# Shaping a small binder for shikimate kinase

The target is shikimate kinase from Oceanospirillales, an enzyme of the pathway to aromatic amino acids.

Target sequence: MYFIIIFGPPAVGKMTVGLEVERLTGIKLFHNHATIEPVLKFFEFGSPPFRRLVDSFRLQMFNEVAGSDLRGLIFTFVWDLDDDFDREFVIESCAPFKSIGAEIALVELSADLDIRLVRNQLPDRLAAKPSKRNIDSSENDLIFLEKNYRLNSSGDNIQVPYTHISIDSSKLSASQTALIIIDKLKLPLASA

Our 63-residue helical binder starts as: MERYEAELDAARSPEEFAAFLRENLDDLLAEELLEVTYRQGLFNGEDPEDARRRAGREVRNYV

This is the structural model for those sequences.
Amino acid sequence: MYFIIIFGPPAVGKMTVGLEVERLTGIKLFHNHATIEPVLKFFEFGSPPFRRLVDSFRLQMFNEVAGSDLRGLIFTFVWDLDDDFDREFVIESCAPFKSIGAEIALVELSADLDIRLVRNQLPDRLAAKPSKRNIDSSENDLIFLEKNYRLNSSGDNIQVPYTHISIDSSKLSASQTALIIIDKLKLPLASA
Amino acid sequence: MERYEAELDAARSPEEFAAFLRENLDDLLAEELLEVTYRQGLFNGEDPEDARRRAGREVRNYV
């Protein structure tokens, strides 16, 4: 079984690359927004019930997949690499898979900010994240997050006991990036 | 943040923050949502450092 966390800044292509890896390997994508959007129909962002529902659903999904006959799971995350709180979250997310001897990998994606600004406007991203409908506001968000958080390792040790690969996707398609991930991690291809 | 500063400074309860979020969530910049979420945590009794870190994670992974 495989557990893969694709991490990197917003609009780096985590979801698009994750979908390509799923298509090629059968390892299913569970992206970060999959839980948030249904809960927002009922509870305010950041409220206690919002937090409990989002956190408990993710944990239950990880536990259920780890106990299943699925090939594995792909999860996406925007990781503040200067925050021990985020590192603890990554370690906790990996724990169910570690307990069963799964192969765990942390796949870091990077891309130049100007490339991410272009990717931010792509229809698939806008459809998956309705809050991104205002392109001017979402561009300000990318710039703000780039300025205020360290979202890529830049070669530093990320201080977790799992395989870590880094891919600069600035000049790569989502398919090209997915093929590199599959090759580096020796992931099984899906049956034709 | 200047466009909501008066409303945020006036909000003094969880109900006032909830009303603000219902009205404005789709229009908030990440910086603005971060501040609102941080203040919400303080009203819910969170330690300020924990409230800041939690808000940061939630906002980064929402926007």
């Amino acid at each position: 079984m495989y557990f893969i966390i694709i991490f990197g800044p917003p609009a780096v292509g985590k979801m698009t690359v994750g979908l390509e890896v799923e298509r090629l390997t059968g390892i299913k994508l569970f992206h970060n927004h999959a839980t948030i959007e249904p809960v927002l129909k009922f509870f305010e962002f950041g409220s206690p019930p919002f937090r409990r529902l989002v956190d408990s659903f993710r944990l239950q999904m990880f536990n259920e997949v780890a106990g299943s006959d699925l090939r594995g799971l792909i999860f996406t995350f925007v990781w503040d690499l200067d925050d021990d709180f985020d590192r603890e979250f990554v370690i906790e997310s990996c724990a169910p898979f570690k307990s069963i001897g799964a192969e765990i990998a942390l796949v870091e994606l990077s891309a130049d900010l100007d490339i991410r600004l272009v990717r931010n406007q792509l229809p698939d991203r806008l459809a998956a994240k309705p809050s991104k409908r205002n392109i001017d506001s979402s561009e300000n968000d990318l710039i703000f997050l780039e300025k205020n958080y360290r979202l890529n390792s830049s070669g530093d040790n990320i201080q977790v006991p799992y395989t870590h690969i880094s891919i600069d996707s600035s000049k790569l398609s989502a398919s090209q990036t997915a093929l590199i991930i599959i090759d580096k991690l020796k992931l099984p291809l899906a049956s034709a | 943040m200047e466009r909501y500063e008066a409303e945020l400074d006036a909000a003094r309860s969880p109900e006032e923050f909830a009303a603000f979020l219902r009205e404005n969530l789709d229009d908030l910049l990440a910086e603005e949502l971060l501040e609102v979420t941080y203040r919400q945590g303080l009203f819910n009794g969170e330690d300020p450092e924990d409230a800041r870190r939690r808000a940061g994670r939630e906002v980064r992974n929402y926007v």

The target's site mixes exposed rings (F45, F85, F144) with acids (D80, D83, D86) and bases (R51, R58, K132). Every structure here, and every gain, loss or tie, is a computed estimate rather than a measurement.

Each mutant carries several binder replacements, so their individual effects can only be inferred. It is compared with the working design, the best so far, and its replacements carry forward only if it does better.

## Mutant 1

Does A18->E, L21->M, R53->K and R60->H enhance predicted affinity? No, it is comparable.

In helix 4, K53 and H60 give up salt bridges to target D83, D80 and D86, though H60 still rests against V78 and Y149. In helix 2, E18 and M21 reach target S47 and F45, which may compensate.

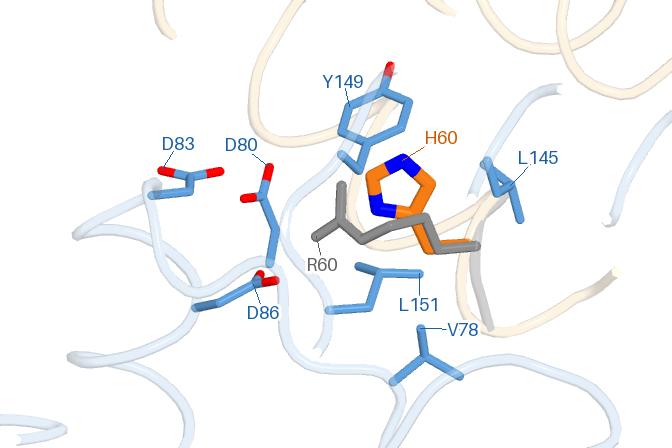
R60->H near target V78, D80, D86 and Y149, with the old side chain gray, the new one orange and target residues blue. Only one of the repeated predictions is pictured each time, with dashes for its possible hydrogen bonds; some don't hold up in repeat predictions, and the text doesn't count them.

## Mutant 2

With A18->E, L25->A, N61->L and Y62->R, would you predict a stronger or weaker binder? Weaker.

A25 is too short to cover target L40 and F45. In helix 4, L61 loses asparagine's hydrogen bonds to target N32 and V78. R62 pairs with target D141, but leaves I36 and L40 and approaches the similarly charged K132.

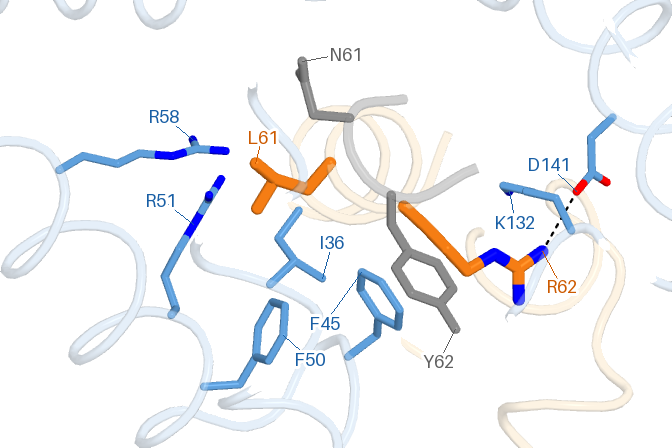
Y62->R and N61->L among target I36, F45, K132 and D141.

## Mutant 3

Does L21->G, L25->T, L29->R and E31->L sacrifice predicted strength? Yes, heavily.

No reliable complex emerges, so we can only consider the old contacts. L21 lay against target E44, and L25 against L40 and F45. Glycine and threonine offer less nonpolar surface and may also loosen helix 2.

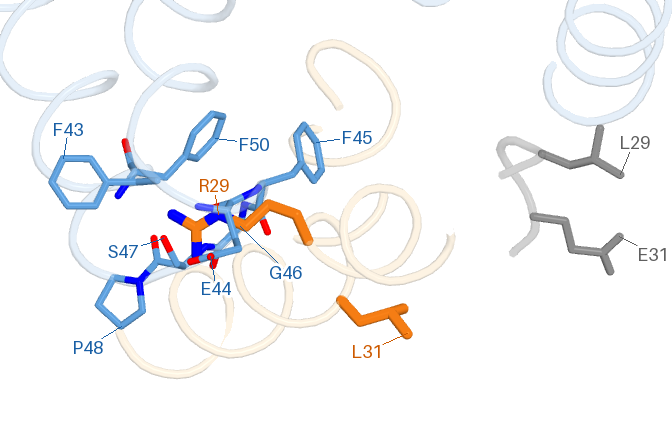
L29->R and E31->L laid onto the working design's pose, with target E44, F45 and F50.

## Mutant 4

Were the binder to carry N44->Q, E58->A, R60->M and N61->G, how would it fare? Likely worse than the working design.

A58 cannot pair with target R51. M60 gains nonpolar contact with target L145 and L151 but loses the bridges to D80 and D86, while G61 keeps only a backbone bond to N32. Together these losses may leave helix 4 poorly anchored.

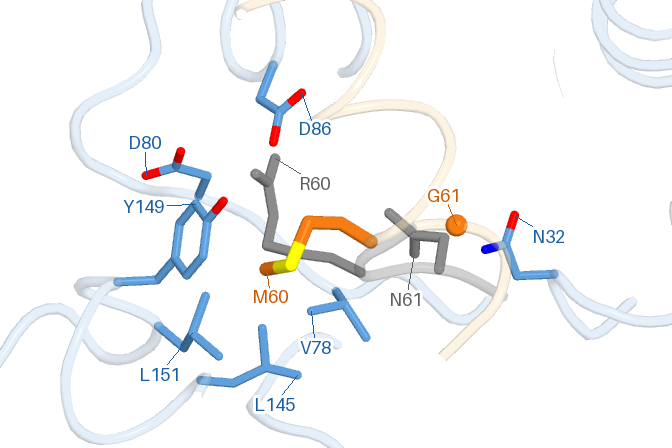
R60->M and N61->G near target N32, D80, D86 and L145.

## Mutant 5

What affinity change is expected from L29->V, E46->D, R57->K and Y62->A? A decrease.

The tyrosine nestled among target H33, I36, L40, F45 and S131, whereas alanine packs against F45 alone. K57 retains its charge yet lets go of target F85 and D86, suggesting that arginine's broad, flat tip matters in this pose.

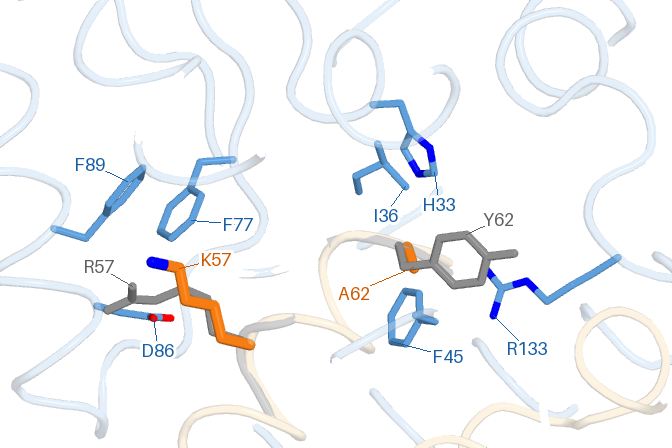
Y62->A and R57->K among target H33, I36, F45 and D86.

## Mutant 6

Does L29->V, L33->A, R57->Q and E58->K enhance predicted affinity? No, it is greatly diminished.

In helix 3, A33 no longer reaches target F45. Q57 reduces the salt bridge with target D86 to a hydrogen bond. K58 finds target D55, but trades attraction to R51 for a position beside R58, where repulsion is plausible.

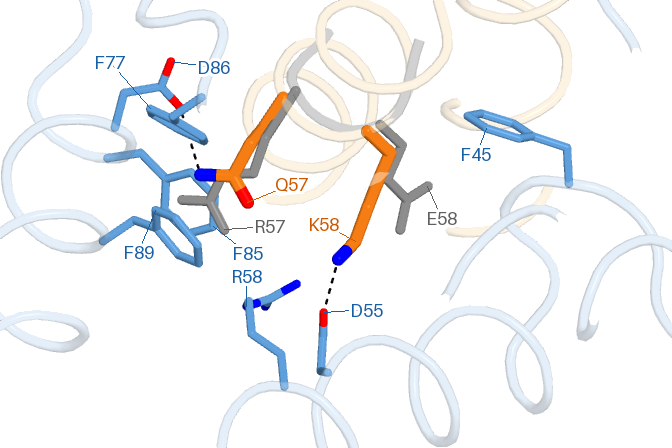
R57->Q and E58->K near target D55, R58, F85 and D86.

## Mutant 7

Would you predict R22->E, E46->D, E58->H and Y62->V to bind more strongly or more weakly? Far more weakly.

The binder has no dependable pose. R22 paired with target E44, which glutamate would probably repel. Histidine is a poor substitute for the acid facing target R51, and valine lacks the reach of the tyrosine ring.

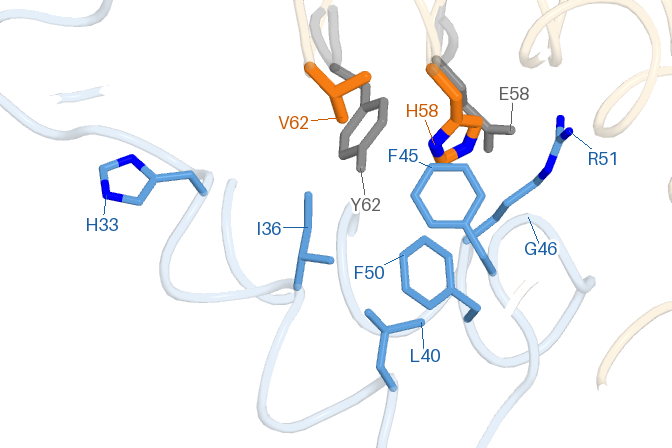
Y62->V and E58->H near target I36, L40, F45 and R51.

## Mutant 8

Is predicted strength sacrificed by R22->E, E31->I, N44->D and N61->K? Yes, severely.

Again the placement is uncertain, and again the charge facing target E44 is reversed. Lysine also brings a long cation to where asparagine bonded with target N32 and V78. Either could be responsible.

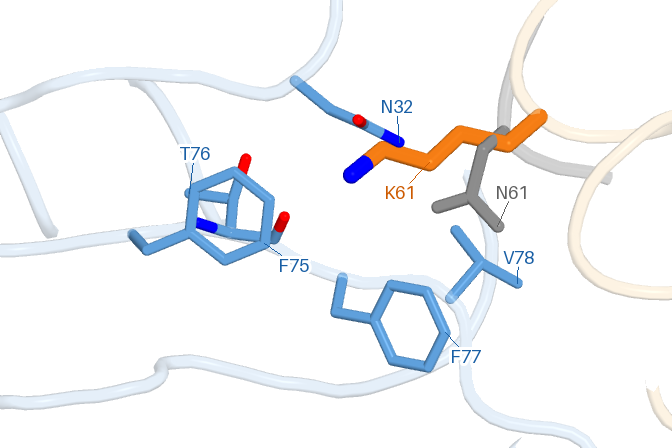
N61->K laid onto the working design's pose, beside target N32, F77 and V78.

## Mutant 9

How would a binder carrying D26->N, E46->D, V59->I and V63->Q fare? Likely on par with the working design.

D46 loses the bridge to target R51, and I59 only grazes F45. At the binder's tip, Q63 adds contact with target P10 and hydrogen bonds with K129 and K132, so gains and losses may cancel.

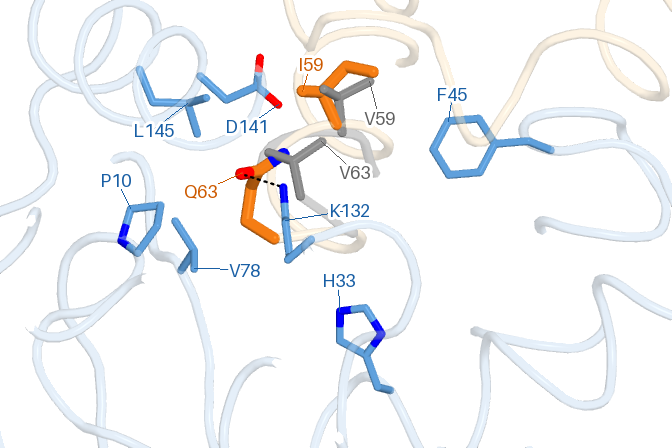
V63->Q and V59->I with target P10, F45, K132 and L145.

## Mutant 10

What is the expected affinity change for A18->V, R54->L, E58->D and V59->A? A decrease.

L54 removes a positive charge beside target R51 and reaches F85, while D58 preserves the bridge to R51. Both look harmless. A59 nearly loses target F45, a possible cause, but the contacts do not settle it.

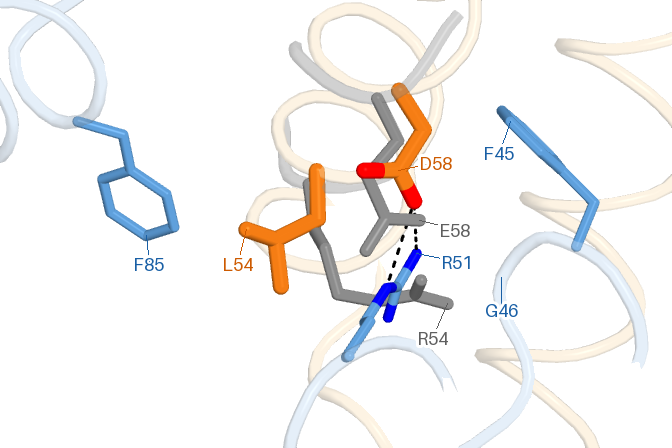
E58->D and R54->L near target F45, R51 and F85.

## Mutant 11

Does L29->E, T37->R, N61->D and V63->I enhance predicted affinity? Yes, and this becomes the working design.

E29, in a loop, hydrogen bonds to target N140. Where threonine only brushed target F45 and G46, R37 lies across both and bonds to the G46 backbone. D61, about asparagine's size, adds a salt bridge to target R58, and I63 extends to P10 and D141. Any of the four may contribute.

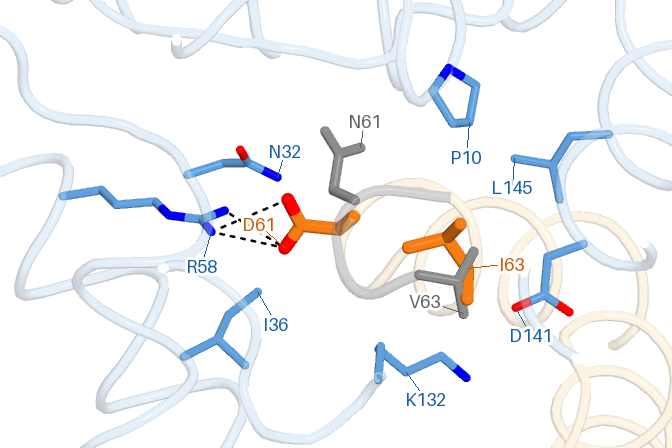
V63->I and N61->D among target P10, N32, R58 and D141.

## Mutant 12

With E5->Q, F17->Y, Q40->M and R54->L, would you predict stronger or weaker binding? Neither; it is comparable.

None of the replaced residues holds the target steadily in the working design. M40 now meets target G46 and L54 skims R51, apparently too little to matter.

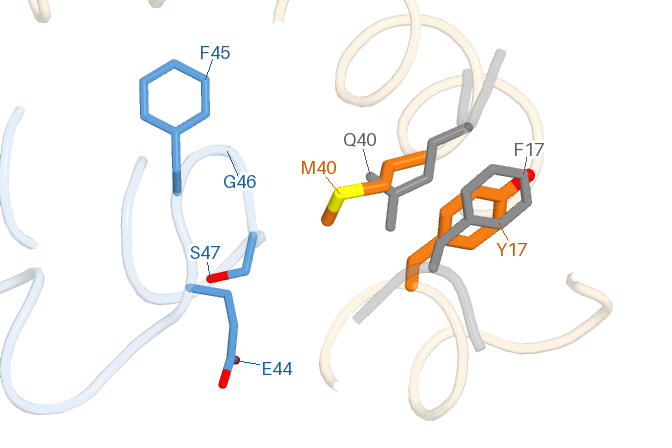
Q40->M and F17->Y with target E44, F45, G46 and S47.

## Mutant 13

Does E29->S, E31->N, R57->K and D61->S sacrifice predicted strength? Yes, it does.

The short, neutral serines lose the hydrogen bond to target N140 and the bridge to R58, which suggests that the two acids are useful. K57 switches from target D83 to D86 and again leaves F85.

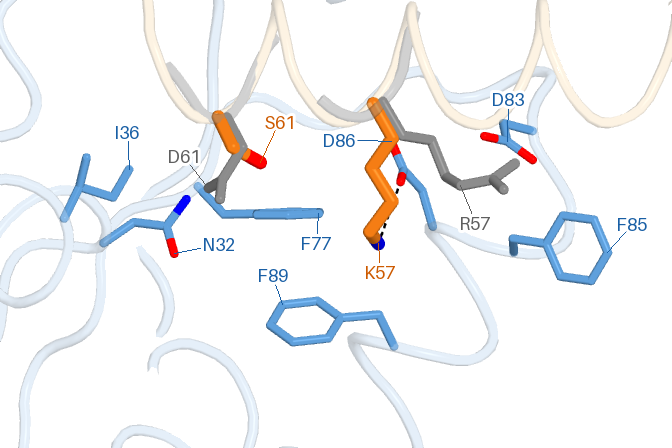
R57->K and D61->S near target N32, D83, F85 and D86.

## Mutant 14

Were the binder to carry A30->F, R54->E, R60->F and D61->V, how would it fare? Likely far worse.

No convincing pose remains. R60 bridged target D80, D83 and D86, and D61 bridged R58; nonpolar side chains can do neither. F30 may also crowd the spot where alanine's backbone bonded to target D141.

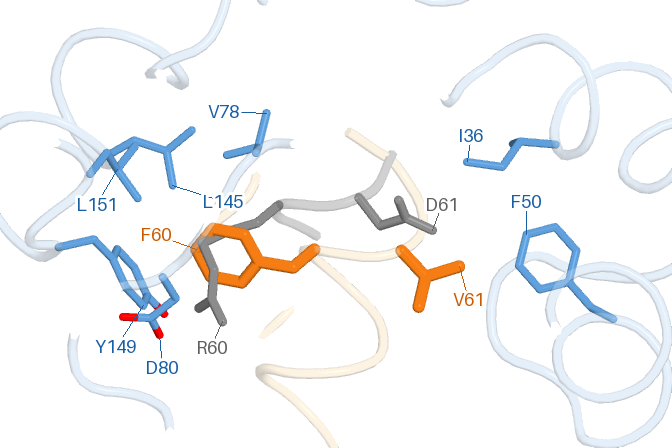
R60->F and D61->V near target I36, V78, D80 and Y149.

## Mutant 15

What affinity change is expected from E29->K, L33->F, R37->K and R60->H? A large decrease.

K29 loses the bond to target N140, K37 stops lying across F45 and G46, and H60 abandons the acidic cluster. Since mutant 1 tolerated H60, the other replacements or their combination probably matter here.

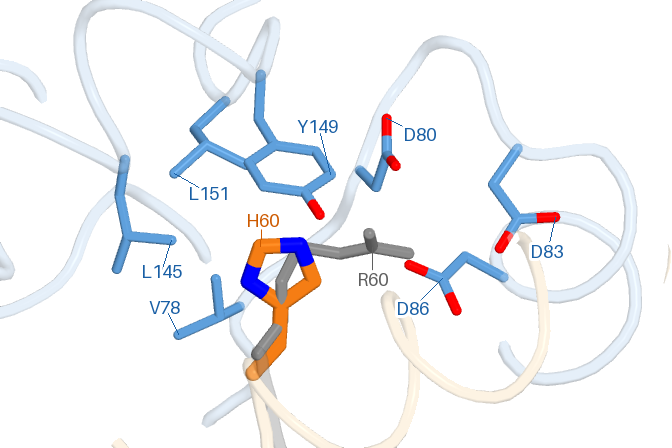
R60->H facing target D80, D83, D86 and Y149.

## Mutant 16

Does F17->W, L25->N, L28->Y and E29->R enhance predicted affinity? No, it drops sharply.

This complex cannot be modelled with confidence. Polar asparagine is ill suited to covering target L40 and F45, and arginine displaces the acid that bonded to N140. The larger rings at binder positions 17 and 28 might also disturb the fold.

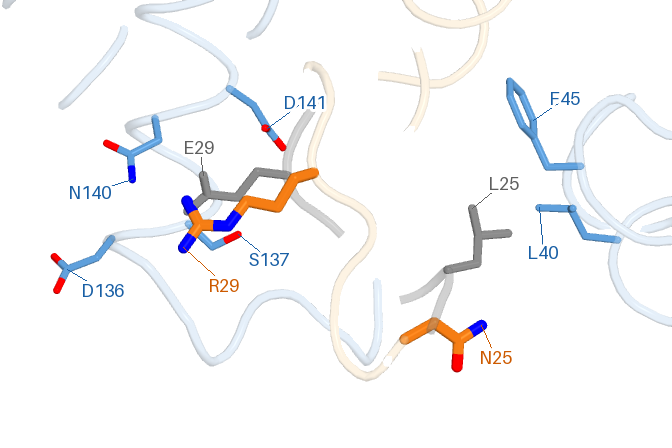
E29->R and L25->N with target L40, F45, S137 and N140.

## Mutant 17

Would you predict a stronger or weaker binder from L33->V, L34->R, R37->Q and Y62->F? Much weaker.

Lacking the hydroxyl, F62 loses the hydrogen bond to target S131, along with packing against H33, I36 and L40. V33, R34 and Q37 keep their predecessors' neighbours, so suspicion falls on position 62, without proof.

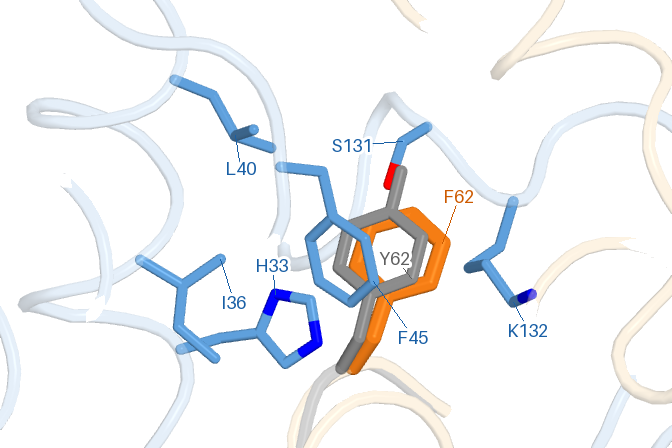
Y62->F among target H33, I36, L40, F45 and S131.

## Mutant 18

Does A11->L, L34->F, Q40->M and E58->D sacrifice predicted strength? No, strength improves, and these replacements are kept.

F34 sets an aromatic ring against target F144, where leucine lay. D58 restores a bridge to target R51 that the working design lacked, M40 meets G46, and L11 makes no lasting contact. M40 and D58 appeared earlier in mutants that brought no gain, so F34 is an appealing explanation, though never tested alone.

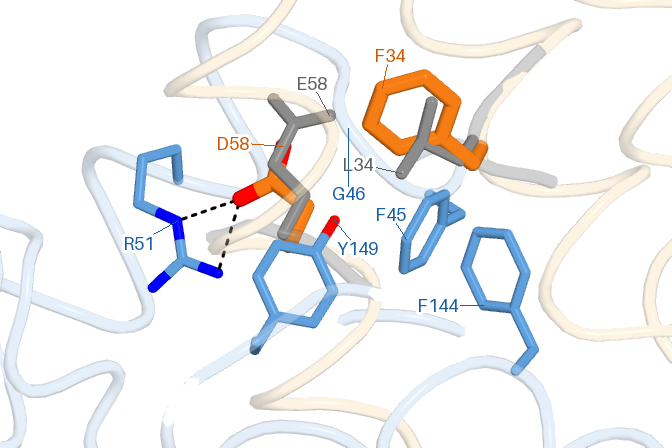
E58->D and L34->F with target F45, R51, F144 and Y149.

## What the target asks of a binder

The best design combines mutants 11 and 18 and is predicted to bind far better than the start.

Final sequence: MERYEAELDALRSPEEFAAFLRENLDDLEAEELFEVRYRMGLFNGEDPEDARRRAGRDVRDYI

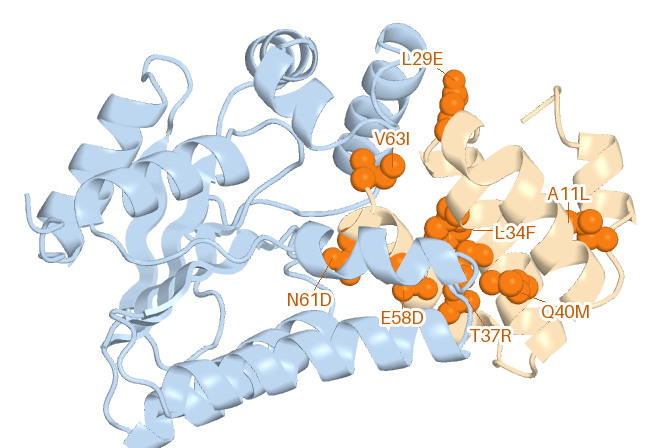
The final complex, target pale blue and binder pale orange, with side chains that differ from the start as orange spheres.

The predictions favor covering target L40 and F45 with binder Y62 and L25, supported on F45 by L33 and R37. Every mutant that replaces Y62 or L25 does worse, although always alongside other replacements. Target F144 appears to welcome a ring at binder position 34, and L145 a nonpolar residue at 63.

They also favor matched charges: aspartates at binder positions 58 and 61 for target R51 and R58, arginine at 22 for E44, and arginine at 60 for D80, D83 and D86, though histidine was tolerated there once. Binder position 57 does best with arginine, despite its shifting partners, and 29 with a glutamate that reaches target N140.

The models argue against shrinking the side chains around target F45, reversing the charge at binder positions 22, 29 or 58, and making 60 or 61 nonpolar.